# A nanobody against a Vibrio AlpA family phage regulatory protein

Target sequence: MHTLVNKPFDRLLTVKEVSAIMGRSPKTLWRWWKVEKRFPVPIKSRNRALGWRESQIEHFLSQHSSD

Starting nanobody: QVQLQESGGGLVQAGGSLRLSCAASGSISDYLFLGWYRQAPGKLRELVAAILSRYLYVYADSVKGRFTISRDNAKNTVYLQMNSLKAEDTAVYYCNARDSKGDEIEKYWGQGTQVTVSS

The predicted pose of the binder on its target:
Amino acid sequence: MHTLVNKPFDRLLTVKEVSAIMGRSPKTLWRWWKVEKRFPVPIKSRNRALGWRESQIEHFLSQHSSD
Amino acid sequence: QVQLQESGGGLVQAGGSLRLSCAASGSISDYLFLGWYRQAPGKLRELVAAILSRYLYVYADSVKGRFTISRDNAKNTVYLQMNSLKAEDTAVYYCNARDSKGDEIEKYWGQGTQVTVSS
Repeated sequence: MHTLVNKPFDRLLTVKEVSAIMGRSPKTLWRWWKVEKRFPVPIKSRNRALGWRESQIEHFLSQHSSD
Repeated sequence: QVQLQESGGGLVQAGGSLRLSCAASGSISDYLFLGWYRQAPGKLRELVAAILSRYLYVYADSVKGRFTISRDNAKNTVYLQMNSLKAEDTAVYYCNARDSKGDEIEKYWGQGTQVTVSS
């Protein structure tokens, strides 16, 4: 079953929104993604992270224990 | 600032059900994260279920099909319906709310409610 069953859109969450959802600073999320290779690849424009899709964040949370 | 108060915990036999409630002192309808964590003795606190971005529902794989998160915005309350309870569900369950406030992350925790599942 898809985690976003019957949702018509997969909205782009900004880095700020994802920081709040994850309870972690943008610096921590960048470290998780870039250095530790344990967070989804962000959507980027001109080598700057714009954010993550809702489906990426839902999937990550469903598979990982976090606090 | 919001205060969160969990209730509904207790002792229940395996296969049983409980409904947890998390009453908030103010509006929680716009929070980016509303959810339940649990912590068993000697283990890290883990996510159980959450409502993200006001409408996206997330469940830990270990509880899918057995637990349902919901909310009643008029009562500023988040619920966790727990069915088919197992011994491994024994833990303190915490309500958590998170949102942005300016450049900061706004985070609130309840004090927890104990759930004990006996065989």

No experiments were involved; all structures and binding effects here are computational predictions. Numbering runs sequentially along each chain, without an antibody scheme.

The starting nanobody lay across the target's helical residues I21 and L61, covering them with F33 from CDR1, L52 and V58 from CDR2, and framework L47. On one side, CDR2 reached the target's acidic E54 and E58. On the other, CDR3 followed the target from K16 to R24, while framework Y37, R45 and W109 met its terminal D67. Each mutant was built on the best design so far, the parent, and compared with it.

## 1. F33->Y

In CDR1, F33 rested on the target's I21. The F33->Y mutant was predicted to bind far less strongly. It had no reliable pose, so I can only suggest that the added hydroxyl was hard to accommodate against a nonpolar surface.

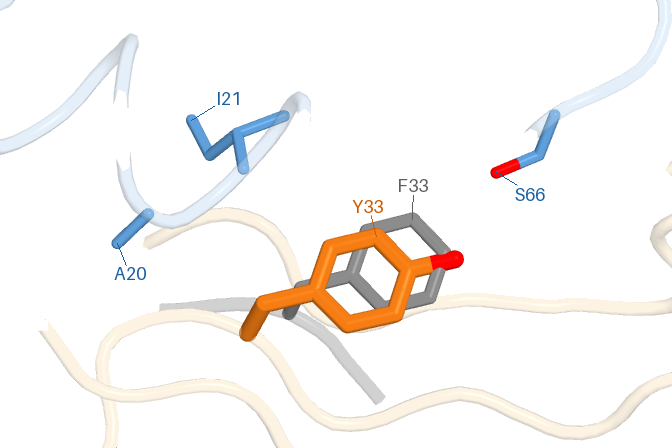
F33->Y near target A20, I21 and S66, with the old side chain gray, the new one orange and target residues blue. The close-ups each come from a single predicted structure, whose polar contacts are dashed; some don't hold up in repeat predictions, and the text doesn't count them.

## 2. L32->F

Its neighbour L32 lay against the target's E17. For L32->F, predicted binding was much lower. The ring touched both E17 and A20, while binder D61 lost its backbone hydrogen bond to target S62. The local contacts did not explain so large a drop, though the extra bulk may have shifted the nanobody.

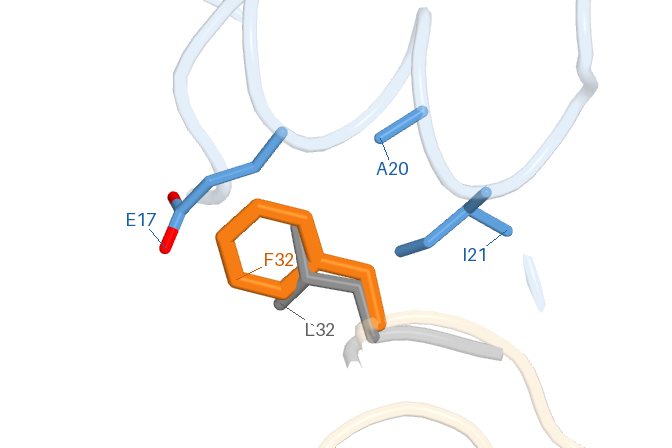
L32->F near target E17, A20 and I21.

## 3. L32->F/R98->Y/D99->S/S100->E

Here L32, on target E17, changed along with CDR3, where R98 hydrogen-bonded to the backbone of target A20 and I21, D99 grazed A20, and S100 touched K16. The computed outcome was a steep decline. No convincing pose emerged, and since L32->F had done badly alone, this said little about the CDR3 edits.

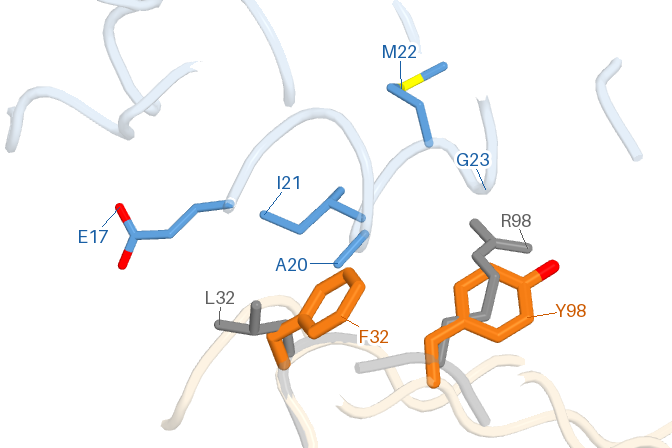
R98->Y and L32->F, laid onto the parent's pose, near target E17, A20, I21, M22 and G23.

## 4. S53->L

S53 in CDR2 only brushed the target's R11, L13, I21 and E54. The S53->L mutant showed improved binding in the model. Leucine settled against L13, E17 and I21, presumably burying nonpolar surface that serine was too short to cover. Although binder L32 lost touch with E17, this mutant became the parent.

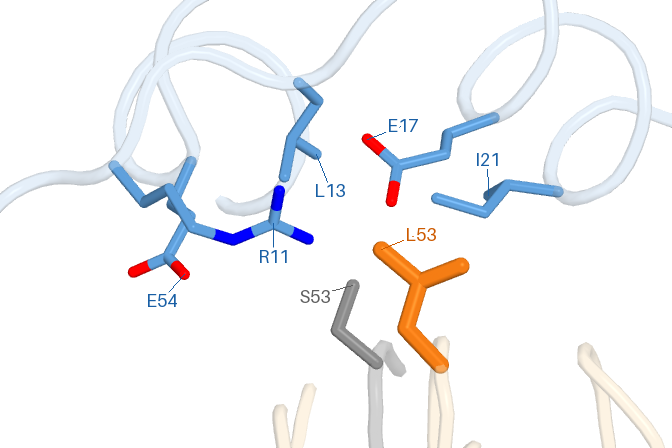
S53->L near target R11, L13, E17, I21 and E54.

## 5. V58->T

V58 in CDR2 leaned on the target's E58 and L61. In a word, the prediction for V58->T was worse. Threonine made only glancing contact with either residue. It has nearly the shape of valine, so the likely cost was trading a methyl for a hydroxyl beside the greasy L61.

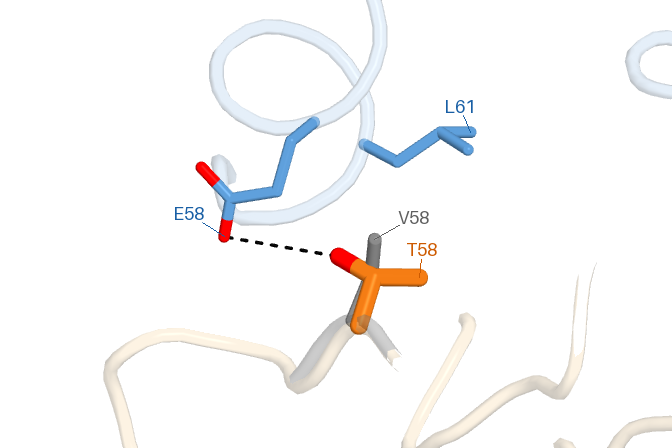
V58->T near target E58 and L61.

## 6. Y55->D

The parent's Y55, in CDR2, hydrogen-bonded to target R11 and E54 and also lay against E54. With Y55->D, modelled recognition of the target was poorer. Aspartate formed a salt bridge with R11 but brought negative charge close to E54. That repulsion and the loss of the ring probably outweighed the bridge.

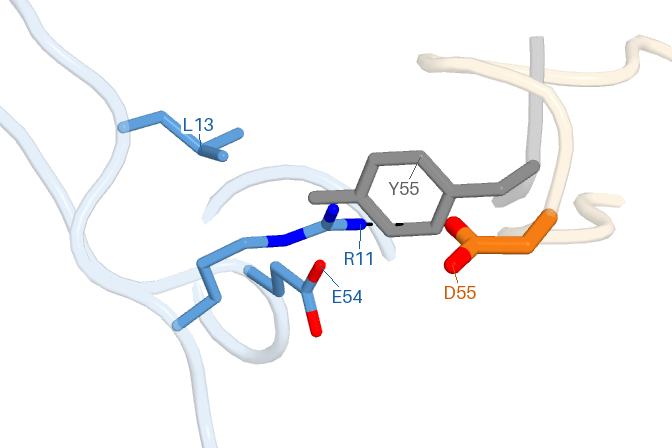
Y55->D near target R11, L13 and E54.

## 7. L56->K

Next along CDR2, L56 sat against the target's E54. The L56->K mutant was predicted to bind less strongly. Lysine formed salt bridges with E54 and E58, but binder L52 came off I21 and Y55 lost its bond to R11. Exposed salt bridges often gain little over contact with water, and these apparently did not pay for the disruption nearby.

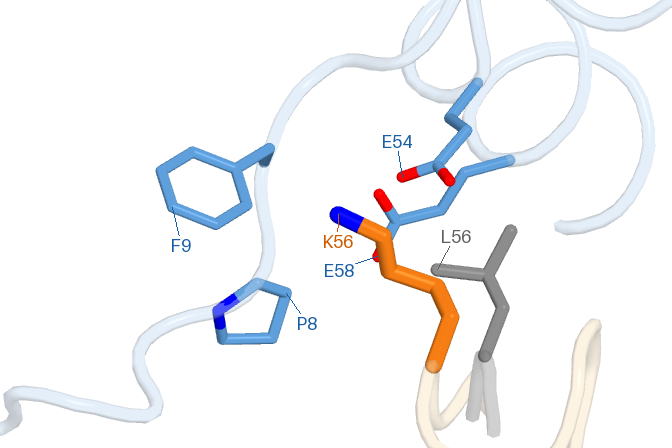
L56->K near target P8, F9, E54 and E58.

## 8. Y55->H

This edit again replaced the tyrosine that linked target R11 and E54. For Y55->H, computed binding was lower. Histidine kept the hydrogen bond to E54, but neither packed against it nor bonded to R11. The smaller ring seemed able to do only part of tyrosine's job.

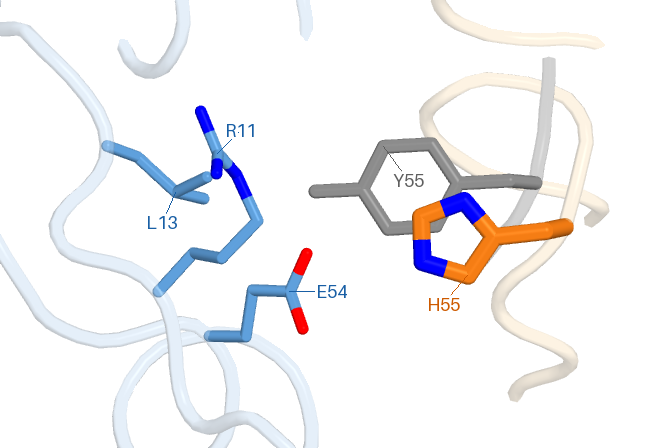
Y55->H near target R11, L13 and E54.

## 9. D30->S/L53->A/Y55->R/K107->Q

D30 in CDR1 had no lasting contact, L53 covered target L13, E17 and I21, and Y55 linked R11 and E54. K107 in CDR3 lay on target G23 and bonded to its backbone, close to the like-charged R24. The predicted result was a decline.

S30 and Q107 made no persistent contact, and A53 merely skimmed the surface. R55 touched F9 and paired with E54, but sat near the positive R11. Losing the leucine's packing plausibly hurt, though no edit was isolated.

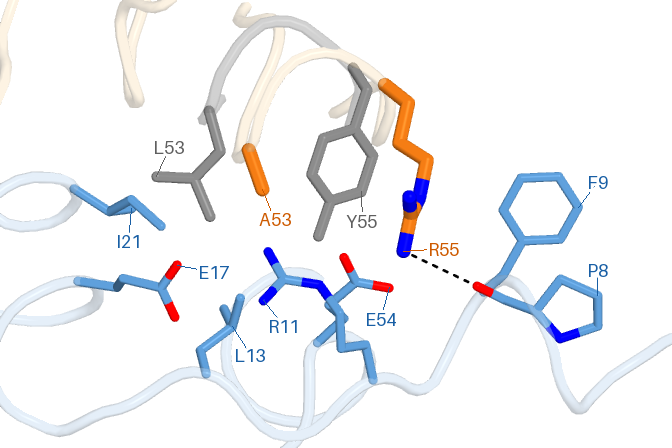
Y55->R and L53->A near target F9, R11, L13, E17, I21 and E54.

## 10. L56->F

This edit also replaced the CDR2 leucine resting on target E54. The L56->F mutant showed essentially unchanged binding in the model. The ring spread over E54 and E58, while binder L52 lost contact with L61, so gain and loss may have cancelled. The parent kept its leucine.

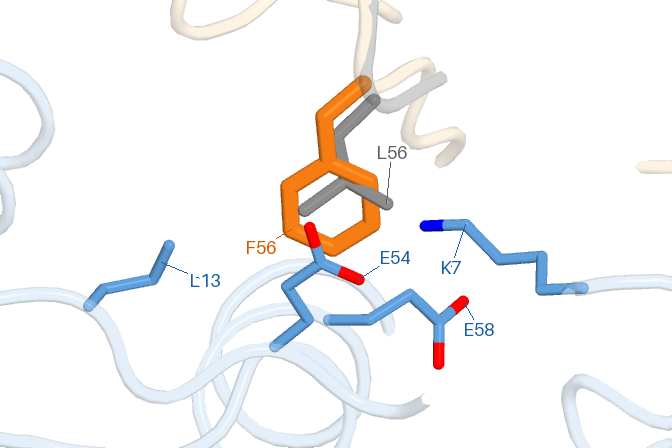
L56->F near target K7, L13, E54 and E58.

## 11. L53->N/Y55->M/Y57->F/K107->I

In the parent, L53 covered target L13, E17 and I21, Y55 bonded to R11 and E54, Y57 grazed E58, and K107 held the G23 backbone. The prediction, in short, was much worse.

N53 traded the nonpolar packing for a hydrogen bond to E54, and M55 found no stable partner. F57 still only grazed E58, and I107 touched G23 without bonding to it. Several losses probably added up, but their shares could not be separated.

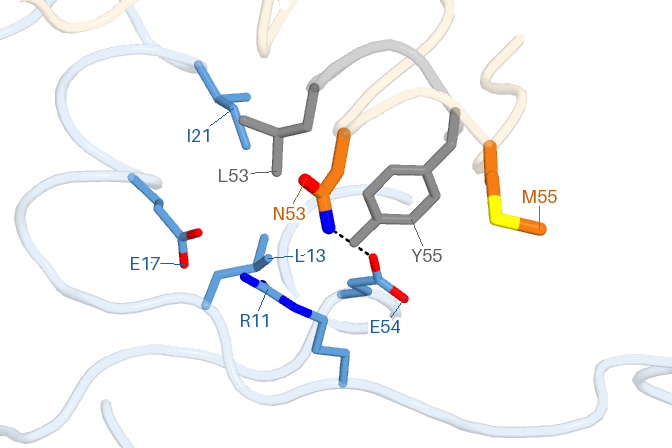
L53->N and Y55->M near target R11, L13, E17, I21 and E54.

## 12. L32->A/R98->K/I105->V/K107->R

In this parent, L32 touched target A20. In CDR3, R98 bonded to the backbone of I21 and M22, I105 lay on A20 and G23, and K107 held G23 near R24. Modelled recognition of the target improved in the mutant, which became the new parent.

A32 fitted against A20 and I21, K98 lay along I21, M22 and G23, and V105 touched G23 and R24. R107 kept the G23 bond, packed on R24 despite their shared charge, and gained a salt bridge to D67. Binder F33 also reached L61. Smaller side chains may have let the surfaces settle together, but the gain belonged to the whole set.

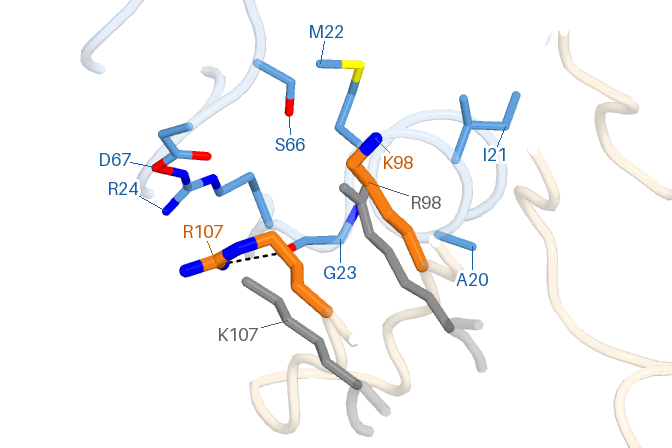
R98->K and K107->R near target I21, M22, G23, R24 and D67.

## 13. R107->W

R107 now lay on target G23 and R24, bonding to the G23 backbone and pairing with D67. The R107->W mutant was predicted to bind less strongly. Tryptophan kept the packing but lost the polar links, and binder A32 and K98 came off I21. Bulk alone apparently could not replace the guanidinium group.

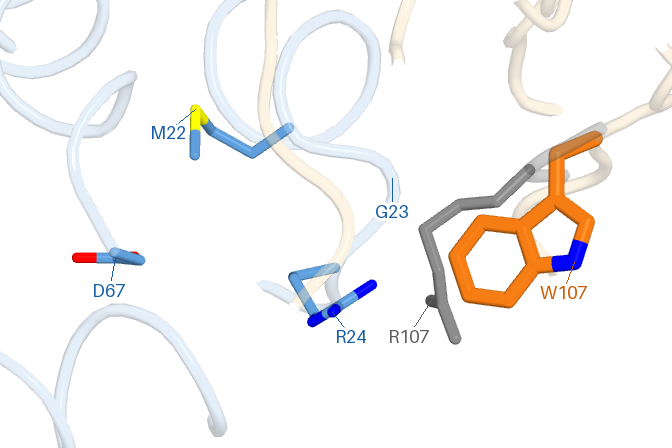
R107->W near target M22, G23, R24 and D67.

## 14. L53->F/Y59->S/D99->N/V105->I

L53 now rested on target E17 and I21, while Y59 in CDR2 had no regular partner. D99 shared a backbone hydrogen bond with A20, and V105 touched G23 and R24. For this combination, predicted binding was lower.

F53 added contact with L13, S59 brushed S62, and I105 kept valine's partners. N99 lost the backbone bond, and binder F33 left L61. Those losses may have mattered, but with framework contacts also gained, the cause was unclear.

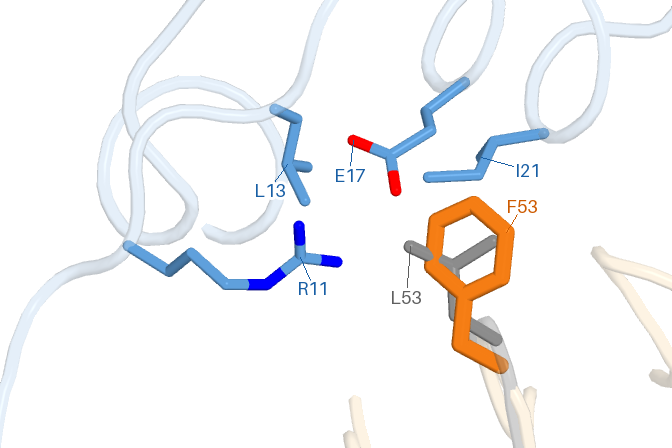
L53->F near target R11, L13, E17 and I21.

## 15. R107->Q

This edit put a neutral side chain in place of the arginine holding target G23 and D67. The computed outcome was a decline. Glutamine only skimmed R24, and, as with tryptophan, binder F33 left L61 and K98 left I21. Arginine's links seemed worth more than any relief from repulsion by R24.

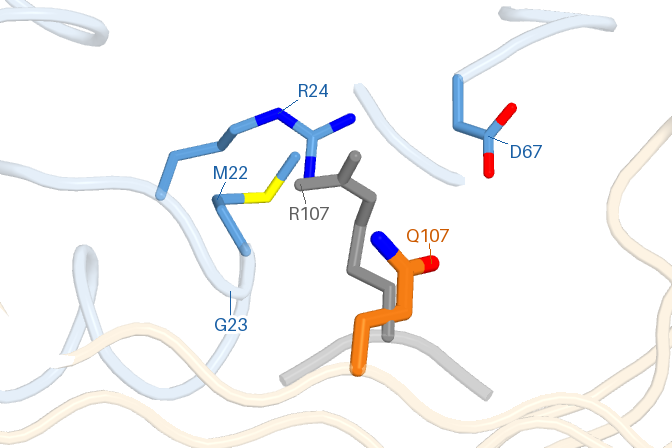
R107->Q near target M22, G23, R24 and D67.

## 16. L52->S

L52 in CDR2 spanned the target's I21 and L61. The L52->S mutant showed greatly reduced binding in the model. It could not be placed with confidence, probably because a small polar side chain left a gap in the nonpolar centre of the interface.

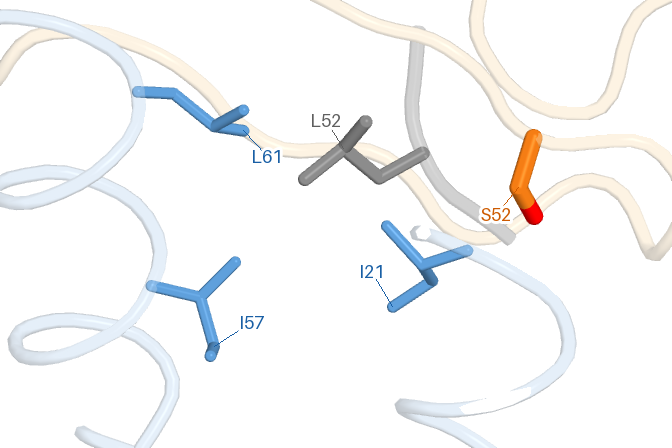
L52->S near target I21, I57 and L61.

## The final design

The best design was mutant 12, carrying L32->A/S53->L/R98->K/I105->V/K107->R. Its interface was confidently modelled, and it was predicted to bind far better than the start.

Final nanobody: QVQLQESGGGLVQAGGSLRLSCAASGSISDYAFLGWYRQAPGKLRELVAAILLRYLYVYADSVKGRFTISRDNAKNTVYLQMNSLKAEDTAVYYCNAKDSKGDEVERYWGQGTQVTVSS

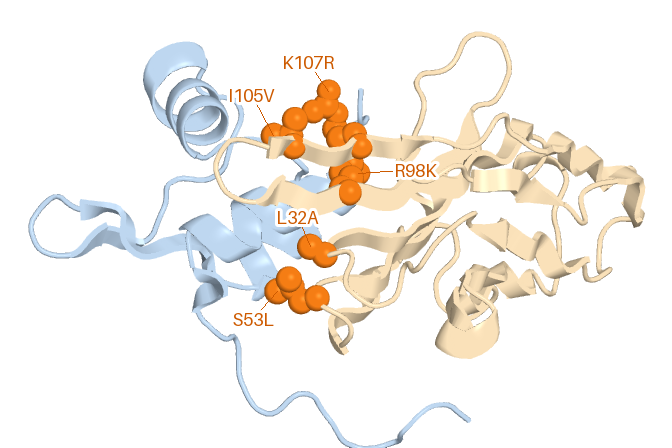
The final complex, with the target pale blue, the binder pale orange and side chains that differ from the start as orange spheres.

## What this target wants

Above all, the predictions favored nonpolar cover for the target's I21 and L61, supplied by binder F33 and L52, with L53 and V58 alongside. Introducing a hydroxyl at binder position 33, 52 or 58 was unfavorable, as was phenylalanine at 32.

At the polar edges, they favored tyrosine at binder position 55, reaching target R11 and E54, and arginine at 107, linking the G23 backbone to D67. Position 56 accepted leucine or phenylalanine, while A32, K98 and V105 were supported only as a group with R107. The predictions argued against chasing salt bridges around target R11, E54 and E58 at the expense of existing packing and hydrogen bonds.